# Editing a minibinder against the putative N-acetyltransferase YuaI

The target is YuaI, a putative N-acetyltransferase from Aliidongia, or possibly one domain of it.

Target sequence: MWSIRSARATDIQAIAKVDVETWQTTYPGMLPDNLLMALDPRQRARQWSRFIAHRPGDTLIAVDEREHVLGFGSCGPQRETLLPYAGEIFTLYVAPDYQGQGVGRQLLVALFQRMIRGGLGSAMLWVLAANPSRYFYERVGGRRVADRLLDMGSFGVPAVAYGWPDLADAVRRAAGARSRID

The site on the target includes a strand running through D147 to D151, a hydrophobic patch around W23, L35 and L39, and a helix presenting R44, Q47, W48 and F51, with F90 nearby.

The binder is a 91-residue minibinder with this starting sequence: MRIRYRINLDKLDSEELKELLRLFMKLFGFDVGSDSFDPDDLDDDELEDILKVFFMLFFGGDQDEFEFEDDEDLKKFQKLMKKIVTVEVED

Backbone model:
């Protein structure tokens, strides 16, 4: 059993540890192994500490009964202000052993509820086009609202933005739509 | 809406490529002083290969929460990015 709550200062080291482990399991083959070994949990923890201190309540974690971190996510006002959406999901991560069990959906709904309480009625996020997790956002009611291309000449990386124009409706639809694999 | 970020690393010399890599390492929480990895040991092709991944991560939305701790690093980063990045927006 798990629950979702706001991240506290005492959670920062656990968040940073999961964050580093995620990088070290995701990016072998894309970044050199010796560079990945230079990823520093202390530096990542300082960054999370600054964010949590400056935006209290905008980082949520999913924890089990023993306070092990199963996932985390963060949100806030849209940073680039290019799209007509007030809020943005910055991070949404679920540990591999807990994927497909509803942790991600519950985190996303909780982030939407947090943004509503903060006066943000709509939200968007960016995701790489090649990331199969993008279809999760479609299943939870996200609309494809923009495309982005990083063009490096011989190499291009497309991303897509998903938007929720009415977060109250998105929360209600997610609560009423109990689509589970189990 | 469609946004295109065009990146031309050819506008940077070897020292600028190393500086940009160190700045990305700081931004994403890598230990720049680590014994395991040193940008000074890399040739331009190796630098560019790694930088392409950091650009993918940076423009892909990863670590939007993170900021430079040092304003001087932010200024250096902005200066280098202005040299190499062109942005086009289409409806």
């Amino acid at each position: 059993m798990w629950s979702i709550r706001s991240a506290r200062a005492t959670d920062i080291q656990a968040i940073a540890k999961v964050d580093v482990e995620t990088w070290q399991t995701t990016y072998p083959g894309m970044l050199p192994d010796n560079l990945l070994m230079a990823l520093d949990p202390r530096q990542r923890a300082r960054q999370w500490s600054r964010f949590i201190a400056h935006r209290p309540g905008d980082t949520l974690i999913a924890v089990d009964e023993r306070e092990h971190v199963l996932g985390f996510g963060s949100c806030g006002p849209q940073r680039e202000t290019l799209l007509p959406y007030a809020g943005e999901i910055f991070t949404l991560y679920v540990a591999p052993d807990y994927q497909g069990q509803g942790v991600g959906r519950q985190l996303l709904v909780a982030l939407f509820q947090r943004m509503i309480r903060g006066g943000l009625g709509s939200a968007m996020l960016w995701v790489l086009a090649a990331n199969p997790s993008r279809y999760f956002y479609e299943r939870v009611g996200g609309r494809r609202v923009a495309d982005r291309l990083l063009d490096m000449g011989s190499f291009g990386v497309p991303a897509v933005a998903y938007g929720w124009p009415d977060l109250a409706d998105a929360v209600r639809r997610a609560a009423g739509a109990r689509s589970r694999i189990d | 809406m469609r946004i295109r970020y065009r990146i031309n690393l050819d506008k940077l010399d070897s020292e600028e490529l190393k500086e940009l890599l160190r700045l990305f390492m700081k931004l994403f929480g890598f230990d720049v002083g680590s014994d395991s990895f040193d940008p000074d040991d890399l040739d331009d092709d190796e630098l560019e290969d790694i930088l392409k991944v950091f650009f993918m991560l940076f423009f892909g939305g990863d670590q939007d929460e993170f900021e430079f701790e040092d304003d001087e690093d932010l200024k250096k980063f902005q200066k280098l990015m202005k040299k190499i990045v062109t942005v086009e927006v289409e409806d």

Its first strand pairs with the target strand, while two helices and their following loops cover the rest of the site. All structures and binding outcomes here come from computation, not from measurement. Each mutant is compared with the parent sequence, meaning the best design so far. Residues belong to the binder unless identified as the target's.

## 1. Mutant Y5L/F30I

Is there any binding benefit from Y5L/F30I?

Neither benefit nor harm is predicted, so the parent sequence stays. On the first strand, L5 gives up tyrosine's hydrogen bond to target E80, keeps the backbone pairing and adds contact with target L150. In the loop after the first helix, I30 still meets target L35, A38 and L39 but no longer reaches target W23.

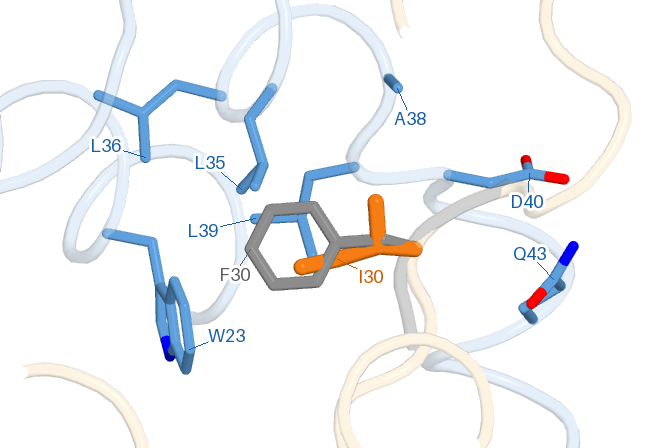
Binder edit F30I, with the old side chain gray, the new one orange, and target residues including W23, L35, A38 and L39 blue. Here and below, any dashes link polar atoms that lie close in one sampled model; the description keeps to bonds found in a majority of the models.

## 2. Mutant F28Y/D31N

Does the F28Y/D31N mutant gain or lose affinity?

Neither: predicted affinity is about the same, and the edits are dropped. In the first helix, Y28 rests against target W23 and keeps a backbone hydrogen bond to target R44, just as phenylalanine does. Loop residue N31 removes a negative charge near target D40 while preserving the backbone bond to target A38, without evident net gain.

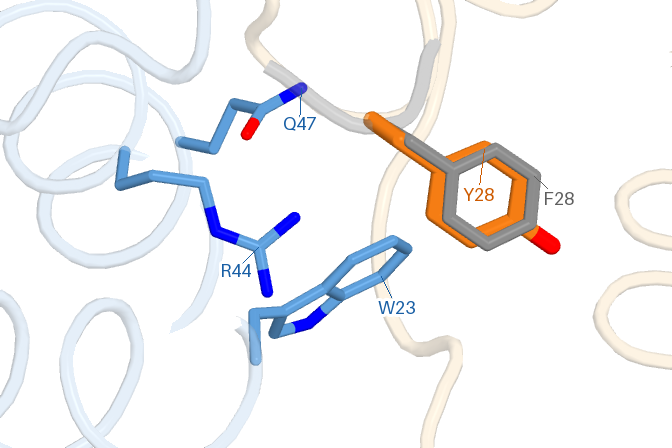
Binder edit F28Y beside target W23, R44 and Q47.

## 3. Mutant R2E/Y5V

Does R2E/Y5V leave binding intact?

Yes, modelled binding is essentially untouched, and the parent sequence stands. Strand position 2 only grazes target D147 with either charge. V5 trades the hydrogen bond to target E80 for nonpolar contact with target L150. The backbone pairing survives, which may explain the tolerance.

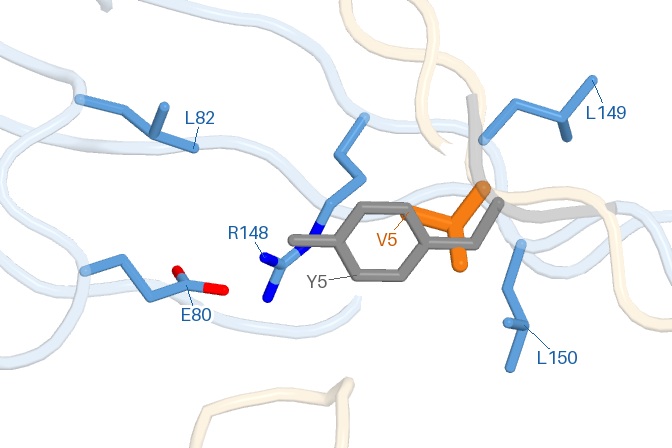
Binder edit Y5V with target E80, R148 and L150.

## 4. Mutant D64P/E65P

Is D64P/E65P harmful or helpful?

Helpful, according to the prediction, and both edits enter the parent sequence. In the loop after the second helix, P64 loses contact with target F90 but removes a negative charge near target E88, keeping its backbone bond to target R79. P65 gives up glutamate's hydrogen bonds to target S74 and T91 and stays against target W48, F51 and F90.

Proline rings may suit these aromatic surroundings better than carboxylates and may stiffen the loop, though neither edit is tested alone.

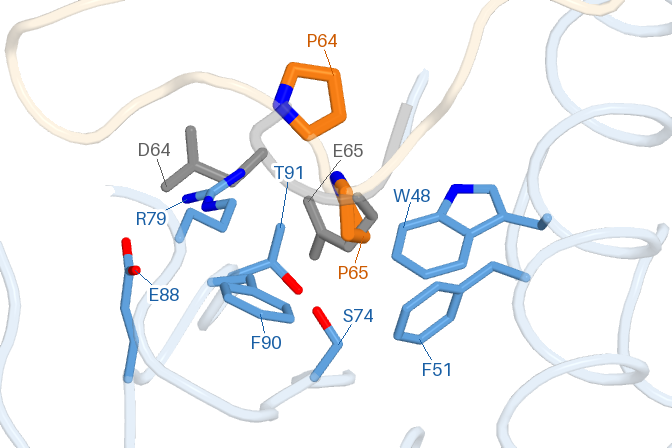
Binder edits D64P/E65P among target W48, F51, R79, E88 and F90.

## 5. Mutant R6W/P64N

Does R6W/P64N hurt binding?

Yes, it is predicted to hurt, and is discarded. On the strand, W6 still touches target D151 but cannot form arginine's salt bridge. N64 keeps the backbone bond to target R79 while lacking proline's rigidity. The lost charge pair, a looser loop or both could be responsible.

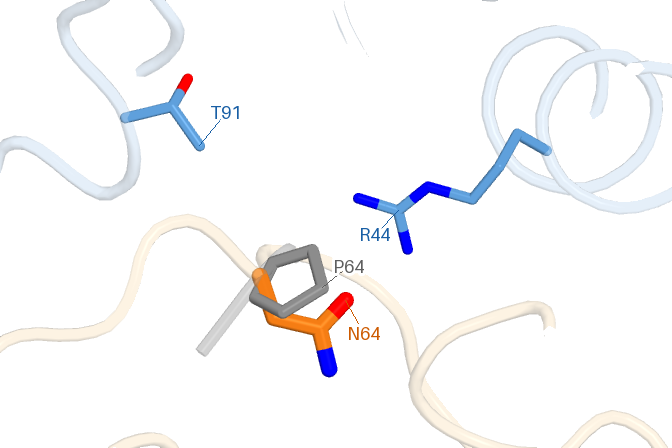
Binder edit P64N with target R44 and T91.

## 6. Mutant K52L/F66Y

What is the expected effect of K52L/F66Y on binding?

It is expected to diminish binding, so the parent sequence stays. In the second helix, L52 lies against target M152 and F155 as lysine does. Loop residue Y66 hydrogen-bonds to target R44 but loses phenylalanine's packing against target R44 and W48. The added hydroxyl may be a poor trade for aromatic contact, although K52L could contribute.

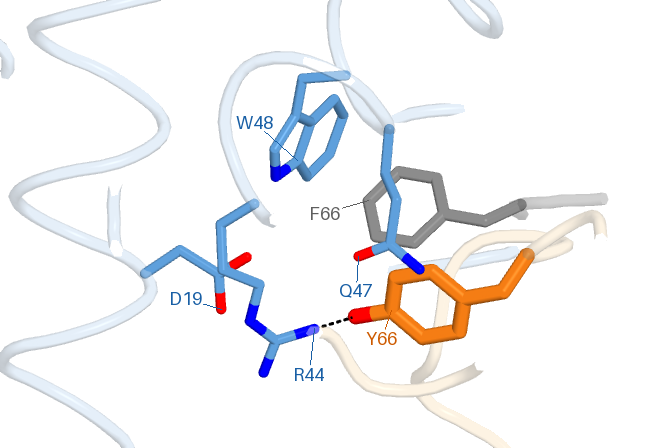
Binder edit F66Y with target D19, R44, Q47 and W48.

## 7. Mutant I3M/L27N

Does I3M/L27N bring any binding benefit?

No benefit and no harm are computed, and neither edit is kept. On the strand, flexible M3 retains isoleucine's contacts with target L82 and W126 and also reaches target L83. Position 27, in the first helix, bonds to target Q47 through its backbone, which asparagine supplies as readily as leucine.

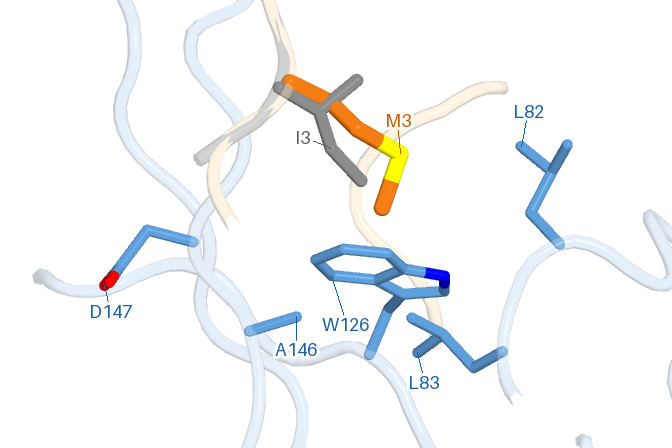
Binder edit I3M near target L82, L83 and W126.

## 8. Mutant Y5V/G29T

Is affinity gained or lost with Y5V/G29T?

It is gained in the prediction, and this mutant becomes the parent sequence. Loop residue G29 offers only a backbone bond to target D40. T29 keeps that bond, fits against target Q43, R44 and Q47, and hydrogen-bonds to that arginine. V5 loses tyrosine's hydrogen bonds to target E80 and R148 but still lies against target R148 and L150.

Y5V also appears in the neutral mutant 3, so threonine's new contacts are a plausible explanation, but no mutant isolates them.

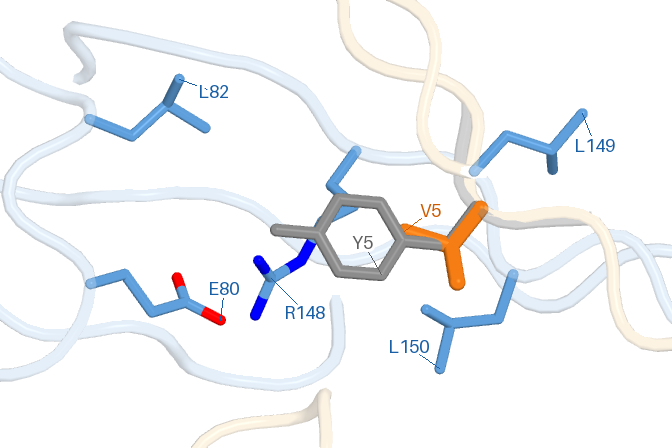
Binder edit Y5V beside target E80, L82, R148, L149 and L150.

## 9. Mutant M25F/I50V

Does binding stay intact with M25F/I50V?

No, modelled binding is impaired, and the edits are dropped. In the first helix, F25 meets target L35 as methionine does. In the second, the shorter V50 loses isoleucine's contact with target P32 and only brushes target L35. Nearby loop contacts with target N34, L36 and A38 are also lost, suggesting that the pair disturbs the fit over this patch.

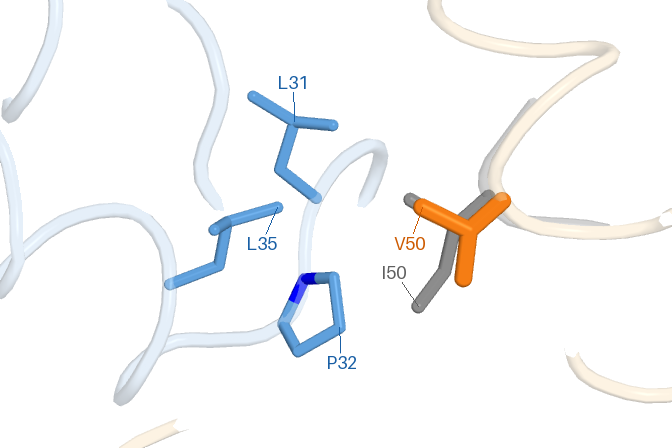
Binder edit I50V near target L31, P32 and L35.

## 10. Mutant D31L/F55L

Does D31L/F55L do harm or good?

Great harm is predicted, so the parent sequence stays. L31 loses aspartate's backbone bond to target A38 and instead contacts target W23 and L39. Meanwhile M25 leaves target L35, and F28 loses its backbone bond to target R44. Position 55, in the second helix, remains at the fringe of target L150 and M152. A leucine at 31 seeking burial may pull the loop out of place, though the edits are not separated.

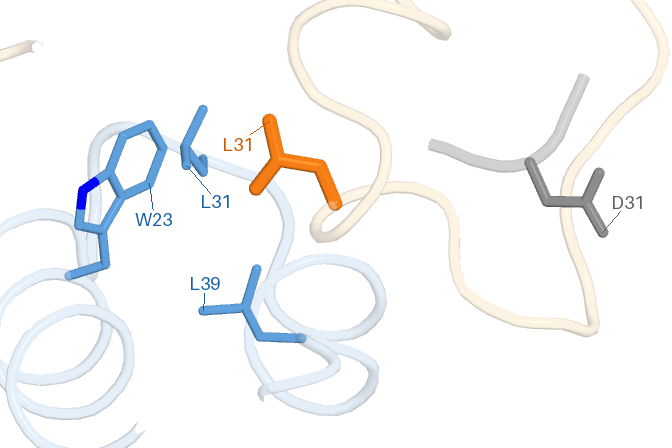
Binder edit D31L with target W23, L31 and L39, the old binder overlaid on the new pose.

## 11. Mutant F37Y/P64K

Does binding suffer with F37Y/P64K?

Yes, predicted binding suffers, and the mutant is set aside. Loop residue Y37 keeps phenylalanine's contacts with target N34 and L35. K64 gains a salt bridge to target D19 and touches target W23, but brings a positive charge close to target R44. That repulsion, or the loss of proline's constraint, may outweigh the gains.

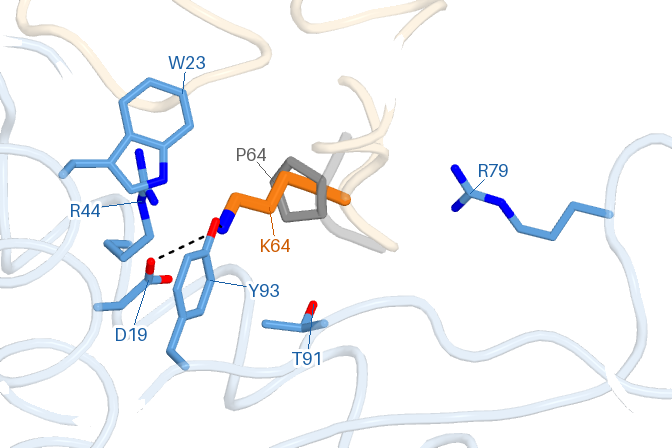
Binder edit P64K among target D19, W23, R44 and R79.

## 12. Mutant R4Y/F59H

In short, how is R4Y/F59H expected to affect binding?

It is expected to have little effect, and is not carried forward. On the strand, Y4 exchanges arginine's salt bridge with target D151 for contact with target L149. In the second helix, H59 loses packing against target R148 but keeps its backbone bond there and its contact with target L150. The gains and losses may roughly cancel.

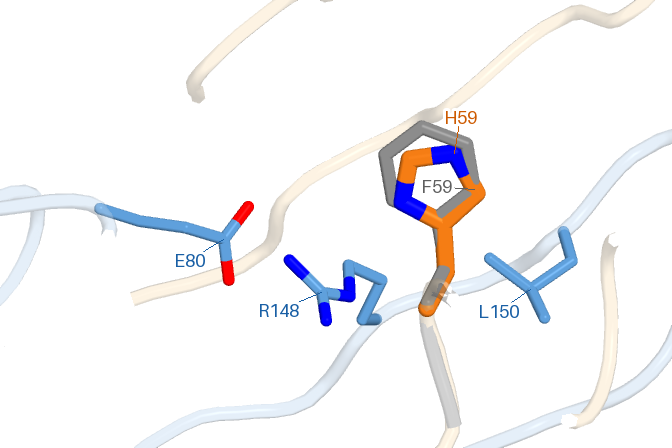
Binder edit F59H with target E80, R148 and L150.

## 13. Mutant V5L/T29L

Is there a binding benefit from V5L/T29L?

None: it is a predicted liability, and the parent sequence stands. L5 makes the same contacts as valine. L29 still touches target Q43, R44 and Q47, but loses threonine's hydrogen bond to target R44 and the backbone bond to target D40. This suggests that position 29 suits a compact polar side chain better than a larger, nonpolar one.

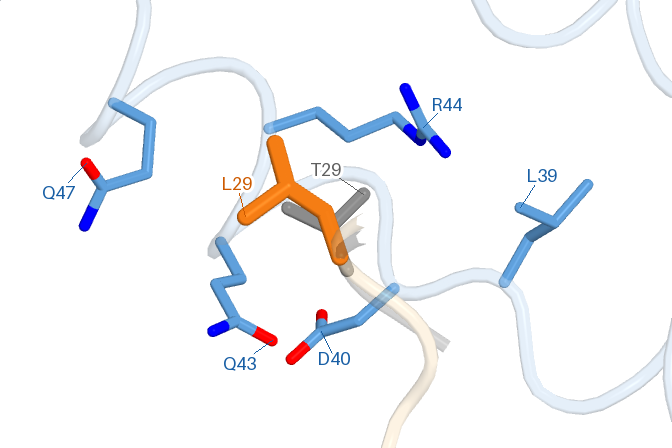
Binder edit T29L beside target D40, Q43, R44 and Q47.

## 14. Mutant F55W/E67D

Does F55W/E67D raise or lower affinity?

Neither: computed affinity is about level, and the edits are left behind. Even as a bulky tryptophan, position 55 only skims target L150 and M152. Loop residue D67 is shorter than glutamate but equally charged, and preserves both the salt bridge to target R50 and the backbone bond to target Q47.

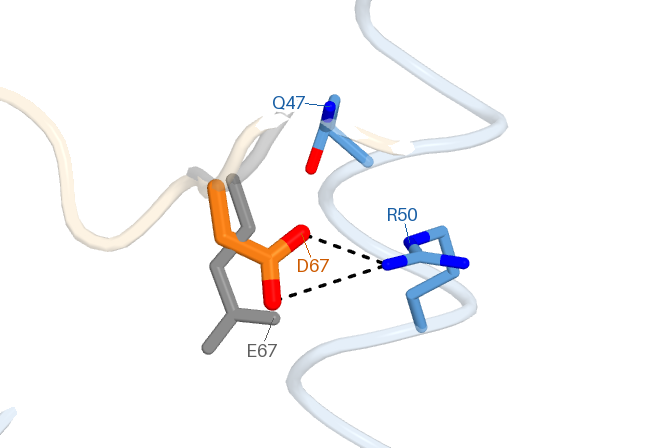
Binder edit E67D with target Q47 and R50.

## 15. Mutant F55V/F66H

Does F55V/F66H leave binding intact?

No, it impairs predicted binding and is discarded. V55 makes firmer contact with target M152 than phenylalanine does. The smaller, more polar H66 stays against target R44 and Q47 but loses target W48. Mutant 6 loses the same contact, which suggests that it matters, although both mutants carry a second edit.

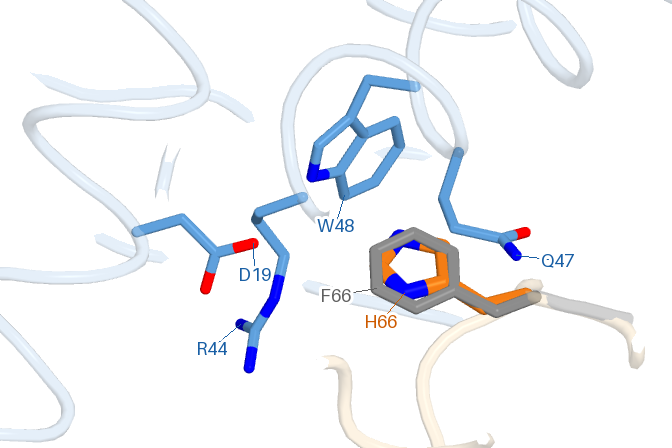
Binder edit F66H near target D19, R44, Q47 and W48.

## 16. Mutant K52H/F54W

Is K52H/F54W helpful or harmful?

Neither, as modelled, so the parent sequence stays. Both edits sit in the second helix. H52 keeps lysine's contacts with target M152 and F155, while the larger W54 adds target L31 to the existing contact with target L35. The contacts do not explain why this extra packing brings no gain.

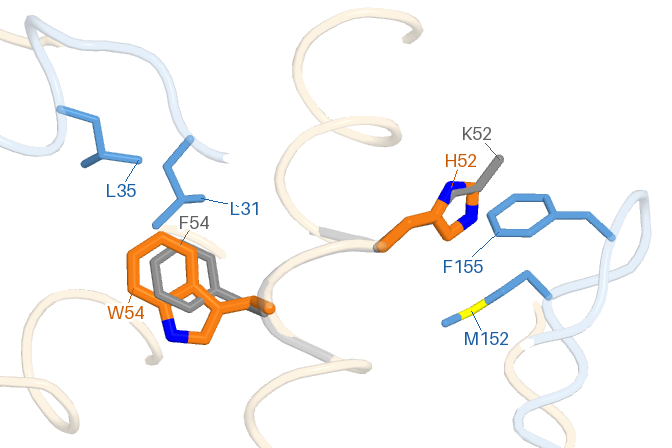
Binder edits K52H/F54W with target L31, L35, M152 and F155.

## 17. Mutant V5A/F37Y

Does V5A/F37Y hurt binding?

No, predicted binding is essentially unchanged, and the parent sequence is retained. A5 loses valine's packing against target R148 and L150 but keeps the backbone bonds to target L149 and D151, which seem to matter more here. Y37 again meets target N34 and L35. Its tolerance hints that P64K is the costlier edit in mutant 11.

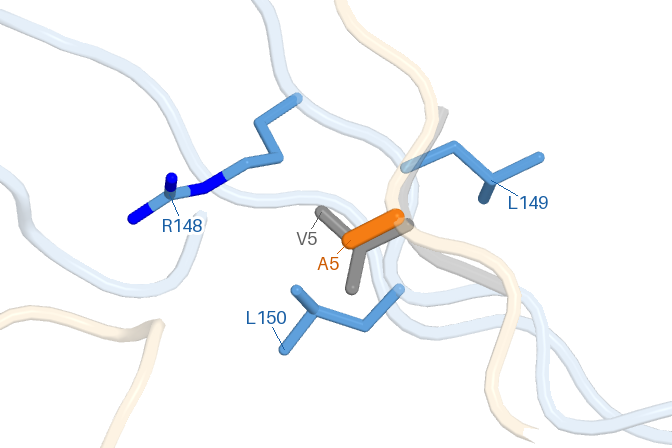
Binder edit V5A beside target R148, L149 and L150.

## 18. Mutant R2K/L57I

What effect on binding is expected from R2K/L57I?

Essentially none is expected, and neither edit is adopted. K2 keeps arginine's positive charge and its marginal contact with target D147. In the second helix, I57 covers target W23 and Y27 as leucine does, consistent with their similar size and hydrophobicity.

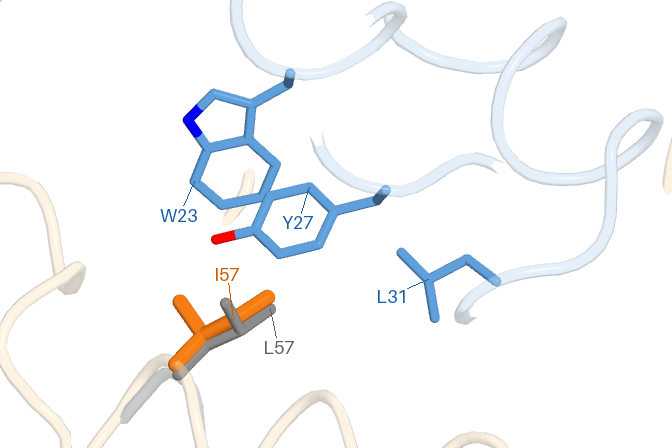
Binder edit L57I with target W23, Y27 and L31.

## What does this target want from a binder?

The best design is mutant 8, which carries Y5V/G29T/D64P/E65P. It is predicted to bind far better than the starting design, and its interface is modelled with confidence.

Final sequence: MRIRVRINLDKLDSEELKELLRLFMKLFTFDVGSDSFDPDDLDDDELEDILKVFFMLFFGGDQPPFEFEDDEDLKKFQKLMKKIVTVEVED

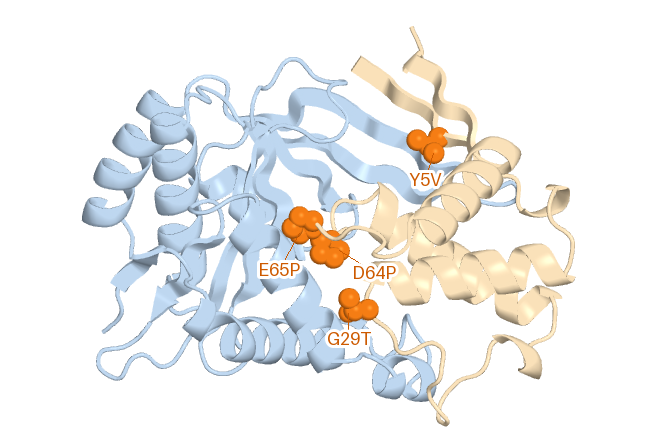
The final complex, with the target pale blue, the binder pale orange and the side chains that differ from the start as orange spheres.

The predictions favor a first strand whose backbone pairs with target D147 to D151. Side chains there have some freedom, particularly at position 5, where tyrosine, leucine, valine and alanine all appear in tolerated combinations. Nonpolar residues such as F28, F30, I50, V53, F54 and L57 cover the target's hydrophobic surface from W23 to L39.

In the loops, the predictions favor a compact hydrogen-bonding threonine at 29 facing target R44, prolines at 64 and 65 by the target's aromatic cluster, and phenylalanine at 66 against target W48. Position 31 accepts aspartate or asparagine, both of which keep the backbone bond to target A38, and either acid at 67 pairs with target R50.

Because every mutant carries two edits, the warnings are inferences. The predictions argue most strongly against leucine at 31, and also against leucine at 29, asparagine or lysine at 64, and more polar rings at 66. Shortening I50 and replacing R6 with tryptophan are likewise suspect.